# Side-chain preferences of a minibinder against an ester cyclase

The target is an ester cyclase from the Terrabacteria group, and the sequence shown may be a single domain of the protein. Its binding site is a largely nonpolar surface formed by several loops and a short stretch of helix. The binder is a helical miniprotein of 69 residues.

Target sequence: MAQASDQGRGTVDHAATMRNTYELINAGDIDGFGDLLAADFVEHQGGPGYPPTKEGTLDFFRDLAGAFPDWHMAVQDLIAGSDKTVARVRVTGTQRGEFIGIPPTGGSADVELIDIMRFDSAGLVCEHWGVADMLRLMQQLGVMPAAAPA

Starting binder sequence: GLEAHKKRFFGSTTLEEKMVNLSAFIGAHKKEEKERKARGEKQTFKSAQEANTLKYFKNLLLEMAKAEQ

Backbone model:
Amino acid sequence: MAQASDQGRGTVDHAATMRNTYELINAGDIDGFGDLLAADFVEHQGGPGYPPTKEGTLDFFRDLAGAFPDWHMAVQDLIAGSDKTVARVRVTGTQRGEFIGIPPTGGSADVELIDIMRFDSAGLVCEHWGVADMLRLMQQLGVMPAAAPA
Amino acid sequence: GLEAHKKRFFGSTTLEEKMVNLSAFIGAHKKEEKERKARGEKQTFKSAQEANTLKYFKNLLLEMAKAEQ
């Protein structure tokens, strides 16, 4: 009978919510993605020039979707705790438009990142931390030089 | 102006060229912001974003320079 092993029967499963954020971003449904974020959401690793708020995060993803029409975030691993989830995510996309002052280079991203989300009592994402291989990404986009041969 | 500096930075390919061109681009951006401020003009979102992007690129180039030492 212990199907009640998940205390959130009738509430949103944190792991499912985290997966839904990626599916909504992948679909370009940024407003839908925003519906999963708390009004007082805090972003700890926002892009250059974006406020660390819900609105700043939504604007970031709107600009991202415009610049990379094929942007895709594929969950590789996901670990759920009581109020936090952690995902290892593979990110791919080709730059077709200007993004954060970077002209369209035609380069293709293929990097991994680690995302951590904290959930409030209503089951909304209220905090996010992210670590990505940004140097590798900038090299892939033609912004930074390739690493010197060993 | 700023557009010429932008083209030189993004068009350069070596670490040394990128570092030199980024320093010049940052300097030009600071000069334009100082002149804008002296004219009493409000900073645009795009100009503020560019400043943050240039700072971010500087940090990445410094990391690469360390790795080559």
């Amino acid at each position: 009978m212990a199907q009640a092993s998940d205390q959130g029967r009738g509430t949103v499963d944190h792991a499912a919510t985290m997966r839904n954020t990626y599916e909504l971003i992948n679909a370009g449904d940024i407003d839908g993605f925003g519906d999963l974020l708390a009004a007082d959401f805090v972003e700890h690793q926002g892009g250059p020039g974006y406020p660390p708020t819900k609105e700043g995060t939504l604007d970031f993803f709107r600009d991202l979707a415009g610049a990379f029409p094929d942007w895709h975030m594929a969950v590789q691993d996901l670990i759920a705790g009581s109020d936090k989830t952690v995902a290892r995510v593979r990110v791919t996309g080709t730059q077709r438009g200007e993004f954060i002052g970077i002209p369209p280079t035609g380069g293709s991203a293929d990097v991994e990142l680690i995302d951590i989300m904290r959930f409030d009592s209503a089951g909304l994402v209220c905090e996010h931390w992210g670590v990505a291989d940004m140097l590798r990404l900038m090299q892939q986009l033609g912004v930074m030089p390739a690493a010197a041969p060993a | 102006g700023l557009e010429a500096h932008k083209k030189r930075f993004f068009g350069s390919t070596t670490l040394e060229e990128k570092m030199v061109n980024l320093s010049a681009f940052i300097g030009a951006h600071k000069k334009e912001e100082k002149e804008r401020k002296a004219r009493g003009e409000k900073q645009t979102f795009k100009s503020a974003q560019e400043a943050n992007t240039l700072k971010y690129f500087k940090n990445l180039l410094l990391e690469m320079a360390k790795a080559e030492q």

In the starting complex, binder helix 1 faces the target loop from Glu98 to Pro103 and also reaches target Val143. Helix 2 meets target Val143 and Pro145. Helix 3 runs from target Pro48, Gly49 and Tyr50, past Ile100 and Ile102, to Leu135, Met138 and Met144.

All structures and outcomes here are computed rather than measured, and real binding may differ. Each mutant is made from the running best, initially the starting design, and compared with it.

## Helix 1 and the target loops

Once the mutation of lysine 6 to methionine is in the sequence, predicted affinity is much lower. Binder Lys6 forms a salt bridge with target Glu98, whereas the mutant cannot be placed reliably on the target. Methionine removes the charge, but without a dependable structure the cause of the decline remains uncertain. Lysine is retained.

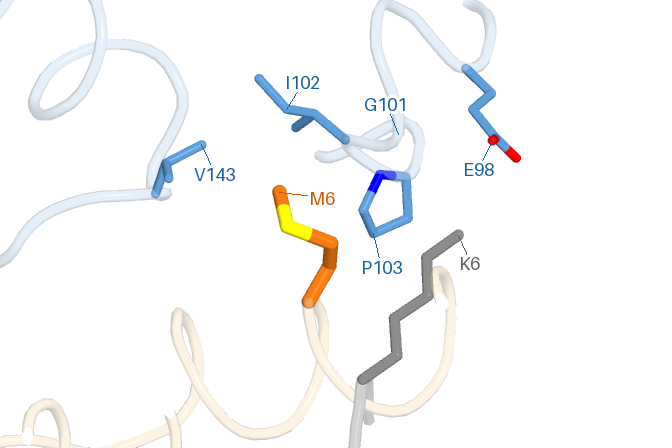
Lysine 6 (gray) to methionine (orange), overlaid on the earlier pose, with target Glu98, Gly101, Ile102, Pro103 and Val143 in blue. Here and below, any dashes link polar atoms that lie close in one sampled model; some don't hold up in repeat predictions, and the text doesn't count them.

With phenylalanine 10 changed to methionine, the binder is expected to bind far less tightly. The original ring rests against target Ile102, Pro103 and Val143, and no convincing binding mode emerges without it. A flexible chain may be a poor substitute for a broad, rigid ring on this patch. The starting design remains the running best.

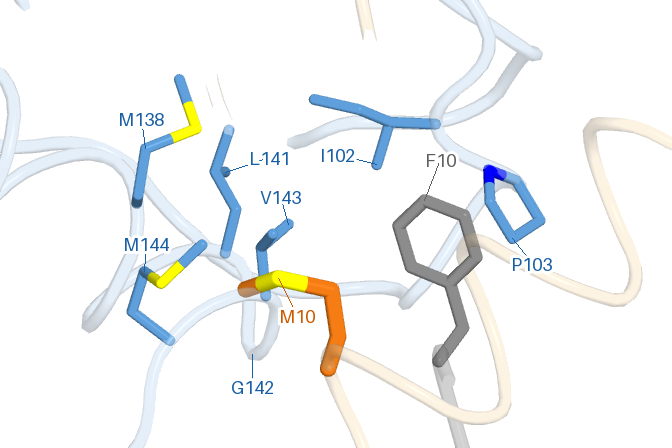
Phenylalanine 10 to methionine, overlaid on the earlier pose, near target Ile102, Pro103 and Val143.

## The margin of helix 3

The predicted effect of mutating glutamate 50 to leucine is favorable. Neither side chain makes a lasting contact with the target, but binder Lys6 now also lies against target Pro103, and binder Gln49 against target Ile100. The benefit therefore seems indirect, perhaps arising from how helix 3 settles. This mutant becomes the running best.

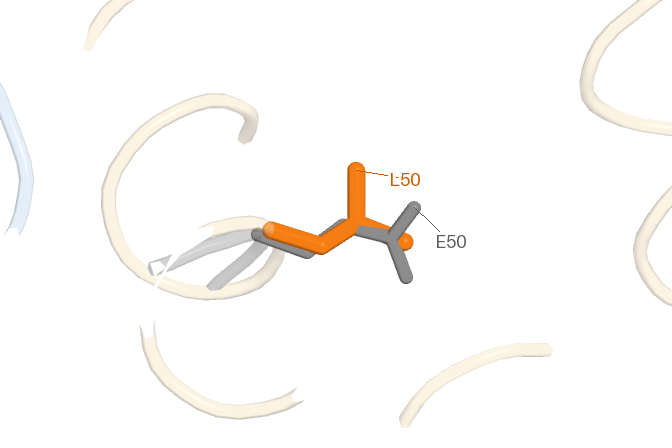
Glutamate 50 to leucine, with no target residue near enough to be drawn.

## Contacts around target Val143

According to the model, changing phenylalanine 9 to arginine likely diminishes binding severely. Binder Phe9 only grazes target Val143 and Met144, yet the mutant has no well-defined position on the target. Such light contacts do not explain the size of the effect, although a charge may be unwelcome beside these nonpolar residues. The mutation is dropped.

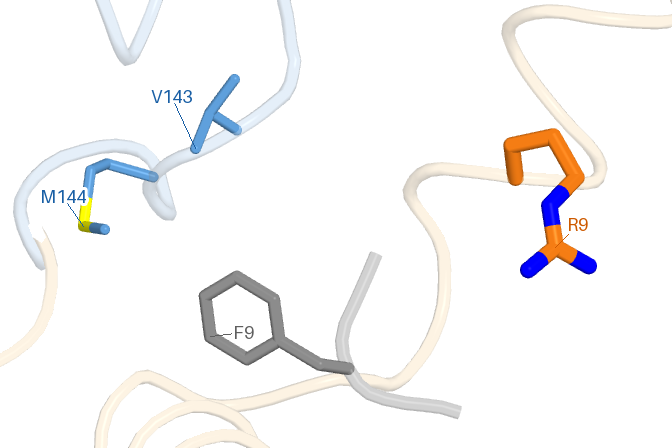
Phenylalanine 9 to arginine, overlaid on the earlier pose, beside target Val143 and Met144.

If phenylalanine 10 to methionine is applied to the binder that now carries Leu50, predicted binding goes down. Like the ring, methionine touches target Ile102, Pro103 and Val143. Elsewhere, binder Lys6 gains a hydrogen bond to the target Gly101 backbone, binder Lys46 a salt bridge with target Glu98, and binder Thr53 a contact with target Ile102. These additions apparently do not compensate for the aromatic surface, and Phe10 stays.

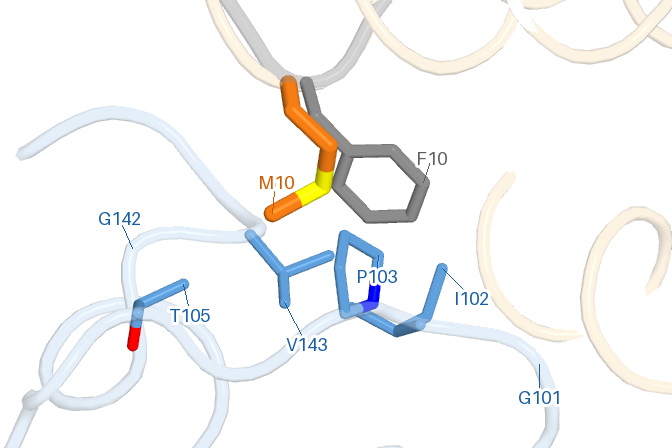
Phenylalanine 10 to methionine, shown with target Gly101, Ile102, Pro103 and Val143.

If the binder takes on the mutation of lysine 18 to tyrosine, its modelled engagement with the target is greatly impaired. Lys18, on binder helix 2, hydrogen bonds to the backbone of target Val143 and lies along Pro145. The mutant yields no reliable complex, possibly because a stiff ring cannot follow the path of the slender lysine chain. It is not carried forward.

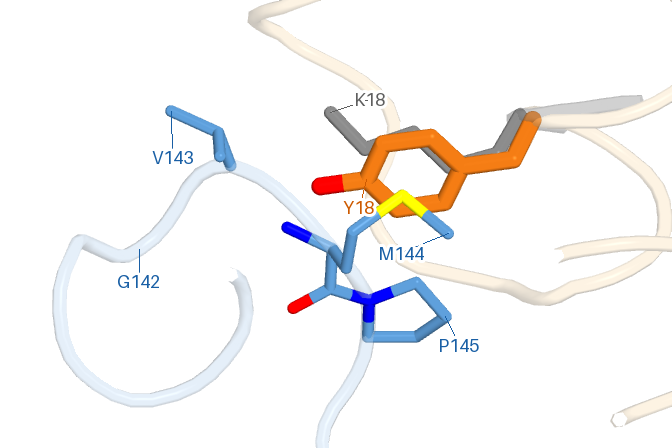
Lysine 18 to tyrosine, beside target Gly142, Val143, Met144 and Pro145.

## The exposed backbone of the target loops

Once threonine 53 is replaced by tryptophan, computed affinity is far lower. Thr53, on binder helix 3, touches target Ile100 and hydrogen bonds to its backbone, while the placement of the mutant is uncertain. Tryptophan lacks the hydroxyl and is probably too large for so close an approach. The running best is unchanged.

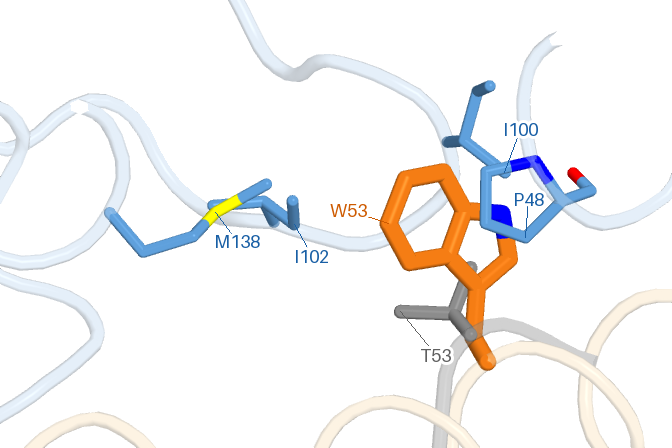
Threonine 53 to tryptophan, among target Pro48, Ile100, Ile102 and Met138.

With lysine 18 mutated to tryptophan, the binder is expected to bind much less tightly. No trustworthy arrangement replaces the one in which lysine meets target Val143 and Pro145. The indole can donate a hydrogen bond, but its bulk and fixed geometry may keep it from reaching the same backbone. Lysine is kept.

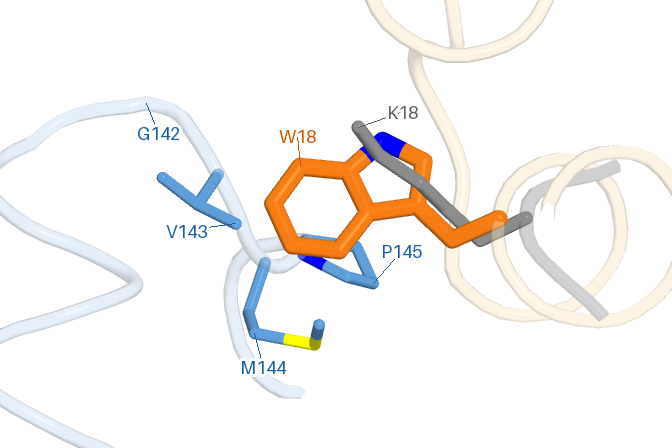
Lysine 18 to tryptophan, overlaid on the earlier pose, with target Gly142 through Pro145.

The modelled effect of changing phenylalanine 10 to tyrosine is detrimental. The ring still contacts target Ile102, Pro103 and Val143, and the residue adds a hydrogen bond to the backbone of target Gly101. Stripping water from the hydroxyl may cost more than that bond returns. The mutant is set aside.

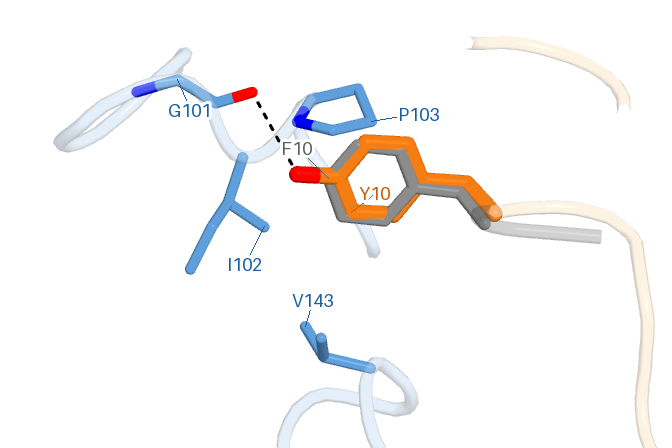
Phenylalanine 10 to tyrosine, next to target Gly101, Ile102, Pro103 and Val143.

## The target helix and neighboring loops

The model indicates that mutating leucine 60 to methionine likely enhances binding. Leu60, on binder helix 3, contacts target Met138 and Met144, and methionine keeps these partners while extending to Met134 and Leu135. Its longer, unbranched chain plausibly fits this methionine-rich surface more closely. The running best now carries Leu50 and Met60.

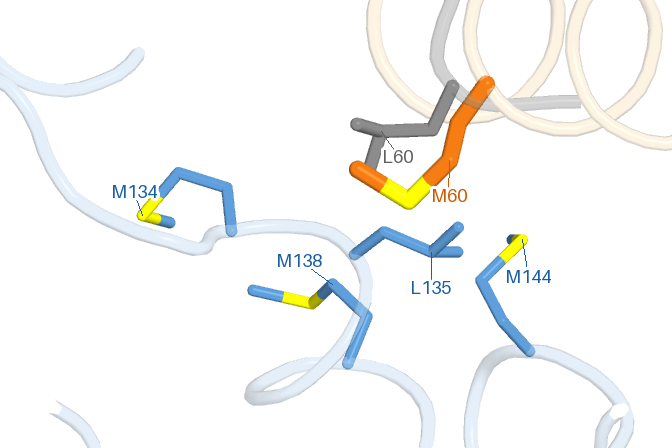
Leucine 60 to methionine, with target Met134, Leu135, Met138 and Met144.

If lysine 18 to leucine is applied to the binder, predicted binding falls steeply. Lysine holds the target at Val143 and Pro145, whereas the mutant finds no dependable orientation. Leucine could offer nonpolar contact to the proline, but its side chain cannot hydrogen bond, which suggests that avoiding aromatic bulk is not enough here. Lys18 remains.

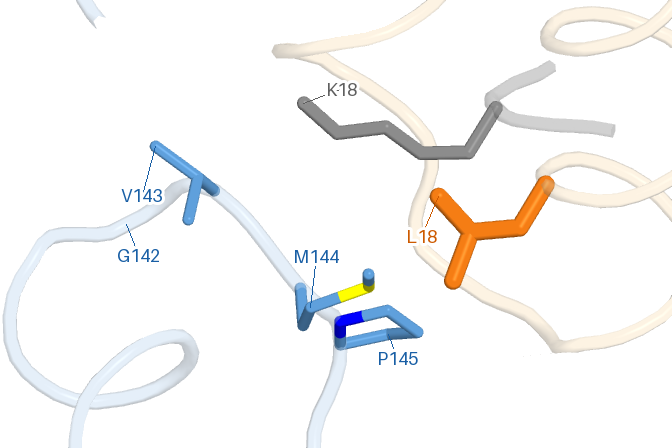
Lysine 18 to leucine, alongside target Gly142 through Pro145.

If the binder takes on the change of threonine 53 to leucine, its engagement with the target is predicted to be impaired. Leucine sits against target Ile100 and Ile102 but gives up the hydrogen bond to the Ile100 backbone. Together with the tryptophan mutant, this points to a preference for a small polar residue, despite the nonpolar surroundings. Threonine is retained.

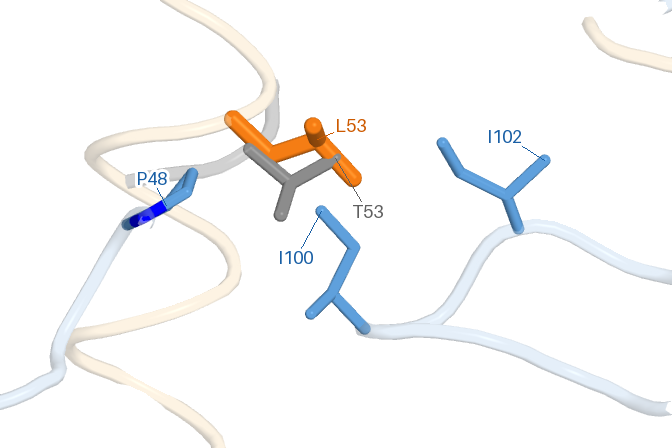
Threonine 53 to leucine, near target Pro48, Ile100 and Ile102.

Once methionine 64 is mutated to glutamine, expected affinity is lower. Near the end of binder helix 3, Met64 spans target Leu135, Met144 and Pro145, of which glutamine keeps only Met144. Binder Phe57 also loses touch with target Met144, although binder Lys18 adds packing against target Val143. Since the two side chains are similar in length, the polar amide is the likely liability. The mutation is not kept.

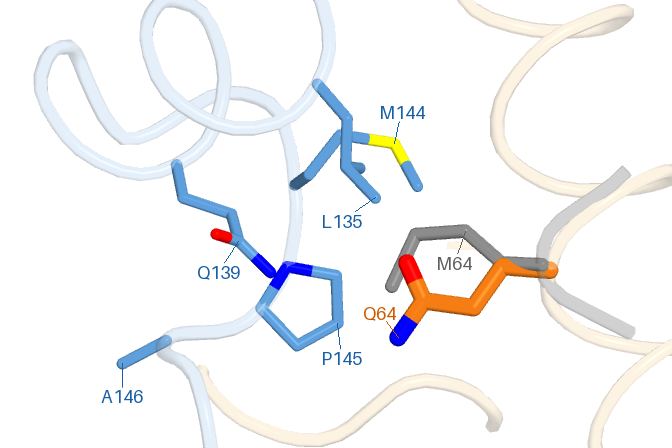
Methionine 64 to glutamine, with target Leu135, Gln139, Met144, Pro145 and Ala146.

## Polar contacts from helices 1 and 2

With lysine 6 changed to glutamine, the binder is expected to bind about as tightly. Glutamine preserves the contact with target Pro103 but not the salt bridge with Glu98. The charge pair thus appears dispensable, and its loss alone is unlikely to explain the earlier methionine mutant, although that one has a different background. The running best keeps lysine.

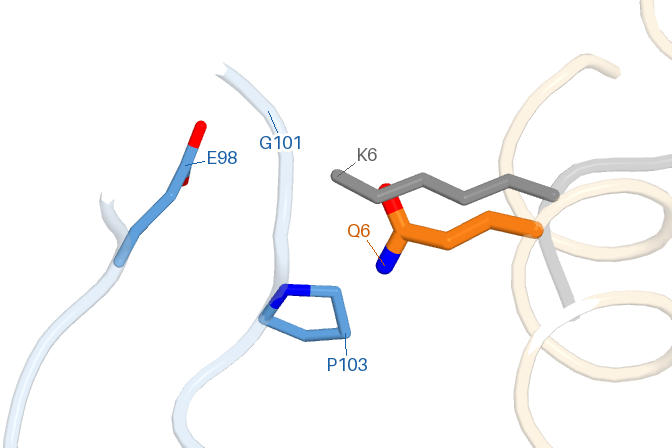
Lysine 6 to glutamine, beside target Glu98, Gly101 and Pro103.

The computed effect of mutating lysine 18 to asparagine is unfavorable. Asparagine only brushes target Val143 and Pro145 and lacks lysine's hydrogen bond to the backbone. The salt bridge between binder Lys6 and target Glu98 also disappears. Although polar, asparagine is probably too short, so this position seems to need reach as well as a donor group. The mutant is discarded.

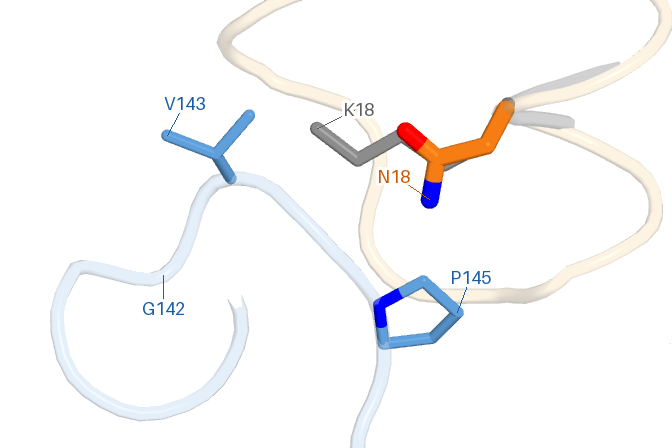
Lysine 18 to asparagine, near target Gly142, Val143 and Pro145.

## The middle of helix 3

By the model's account, changing tyrosine 56 to methionine likely enhances binding greatly. In the running best, Tyr56 leans on target Met134, whereas methionine only skims target Pro48, Ile100, Met134 and Met138. Binder Phe45 gains contact with target Gly49 and binder Phe57 with target Met138, while binder Lys6 loses its salt bridge to target Glu98. Methionine's own contacts do not account for the gain, but removing the ring may let helix 3 seat more closely. The mutation is carried forward.

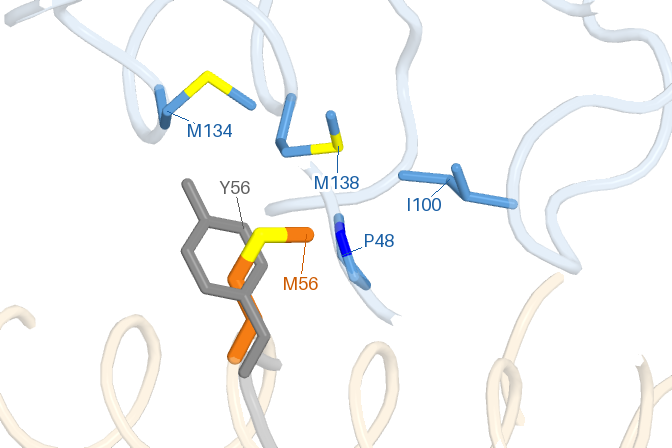
Tyrosine 56 to methionine, among target Pro48, Ile100, Met134 and Met138.

## The whole interface

The best design overall combines glutamate 50 to leucine, tyrosine 56 to methionine and leucine 60 to methionine. It is predicted to bind far better than the starting design, and its interface is modelled with confidence.

Final binder sequence: GLEAHKKRFFGSTTLEEKMVNLSAFIGAHKKEEKERKARGEKQTFKSAQLANTLKMFKNMLLEMAKAEQ

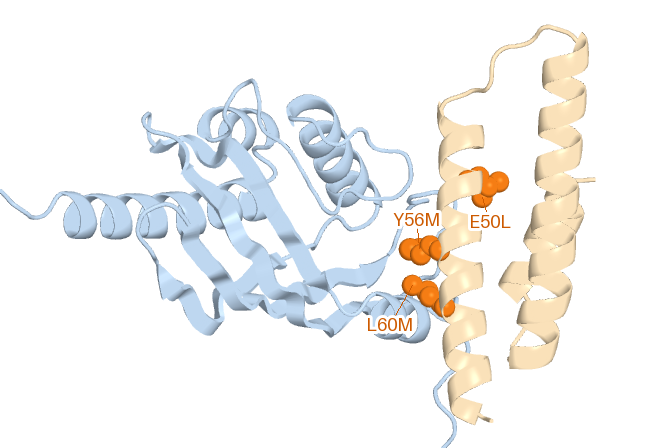
The final complex, with the target in pale blue, the binder in pale orange and the mutated side chains Leu50, Met56 and Met60 as orange spheres.

The predictions favor broad nonpolar packing secured by hydrogen bonds to the target's loop backbones. Binder position 10 prefers phenylalanine against target Ile102, Pro103 and Val143, and binder positions 60 and 64 prefer methionine along the target helix and the loop that follows it. Binder Lys18 supplies a long, flexible donor to the backbone of target Val143, and binder Thr53 a compact one to that of target Ile100. Binder Leu15, Phe45, Gln49, Asn52, Phe57 and Leu61 also line the interface, although alternatives to them are untested.

Where direct contact is light or absent, the predictions favor phenylalanine at binder position 9, leucine at 50 and methionine at 56, while position 6 accepts lysine or glutamine. They disfavor methionine at 6, arginine at 9, methionine or tyrosine at 10, aromatic or shorter side chains at 18, larger nonpolar ones at 53 and a polar amide at 64.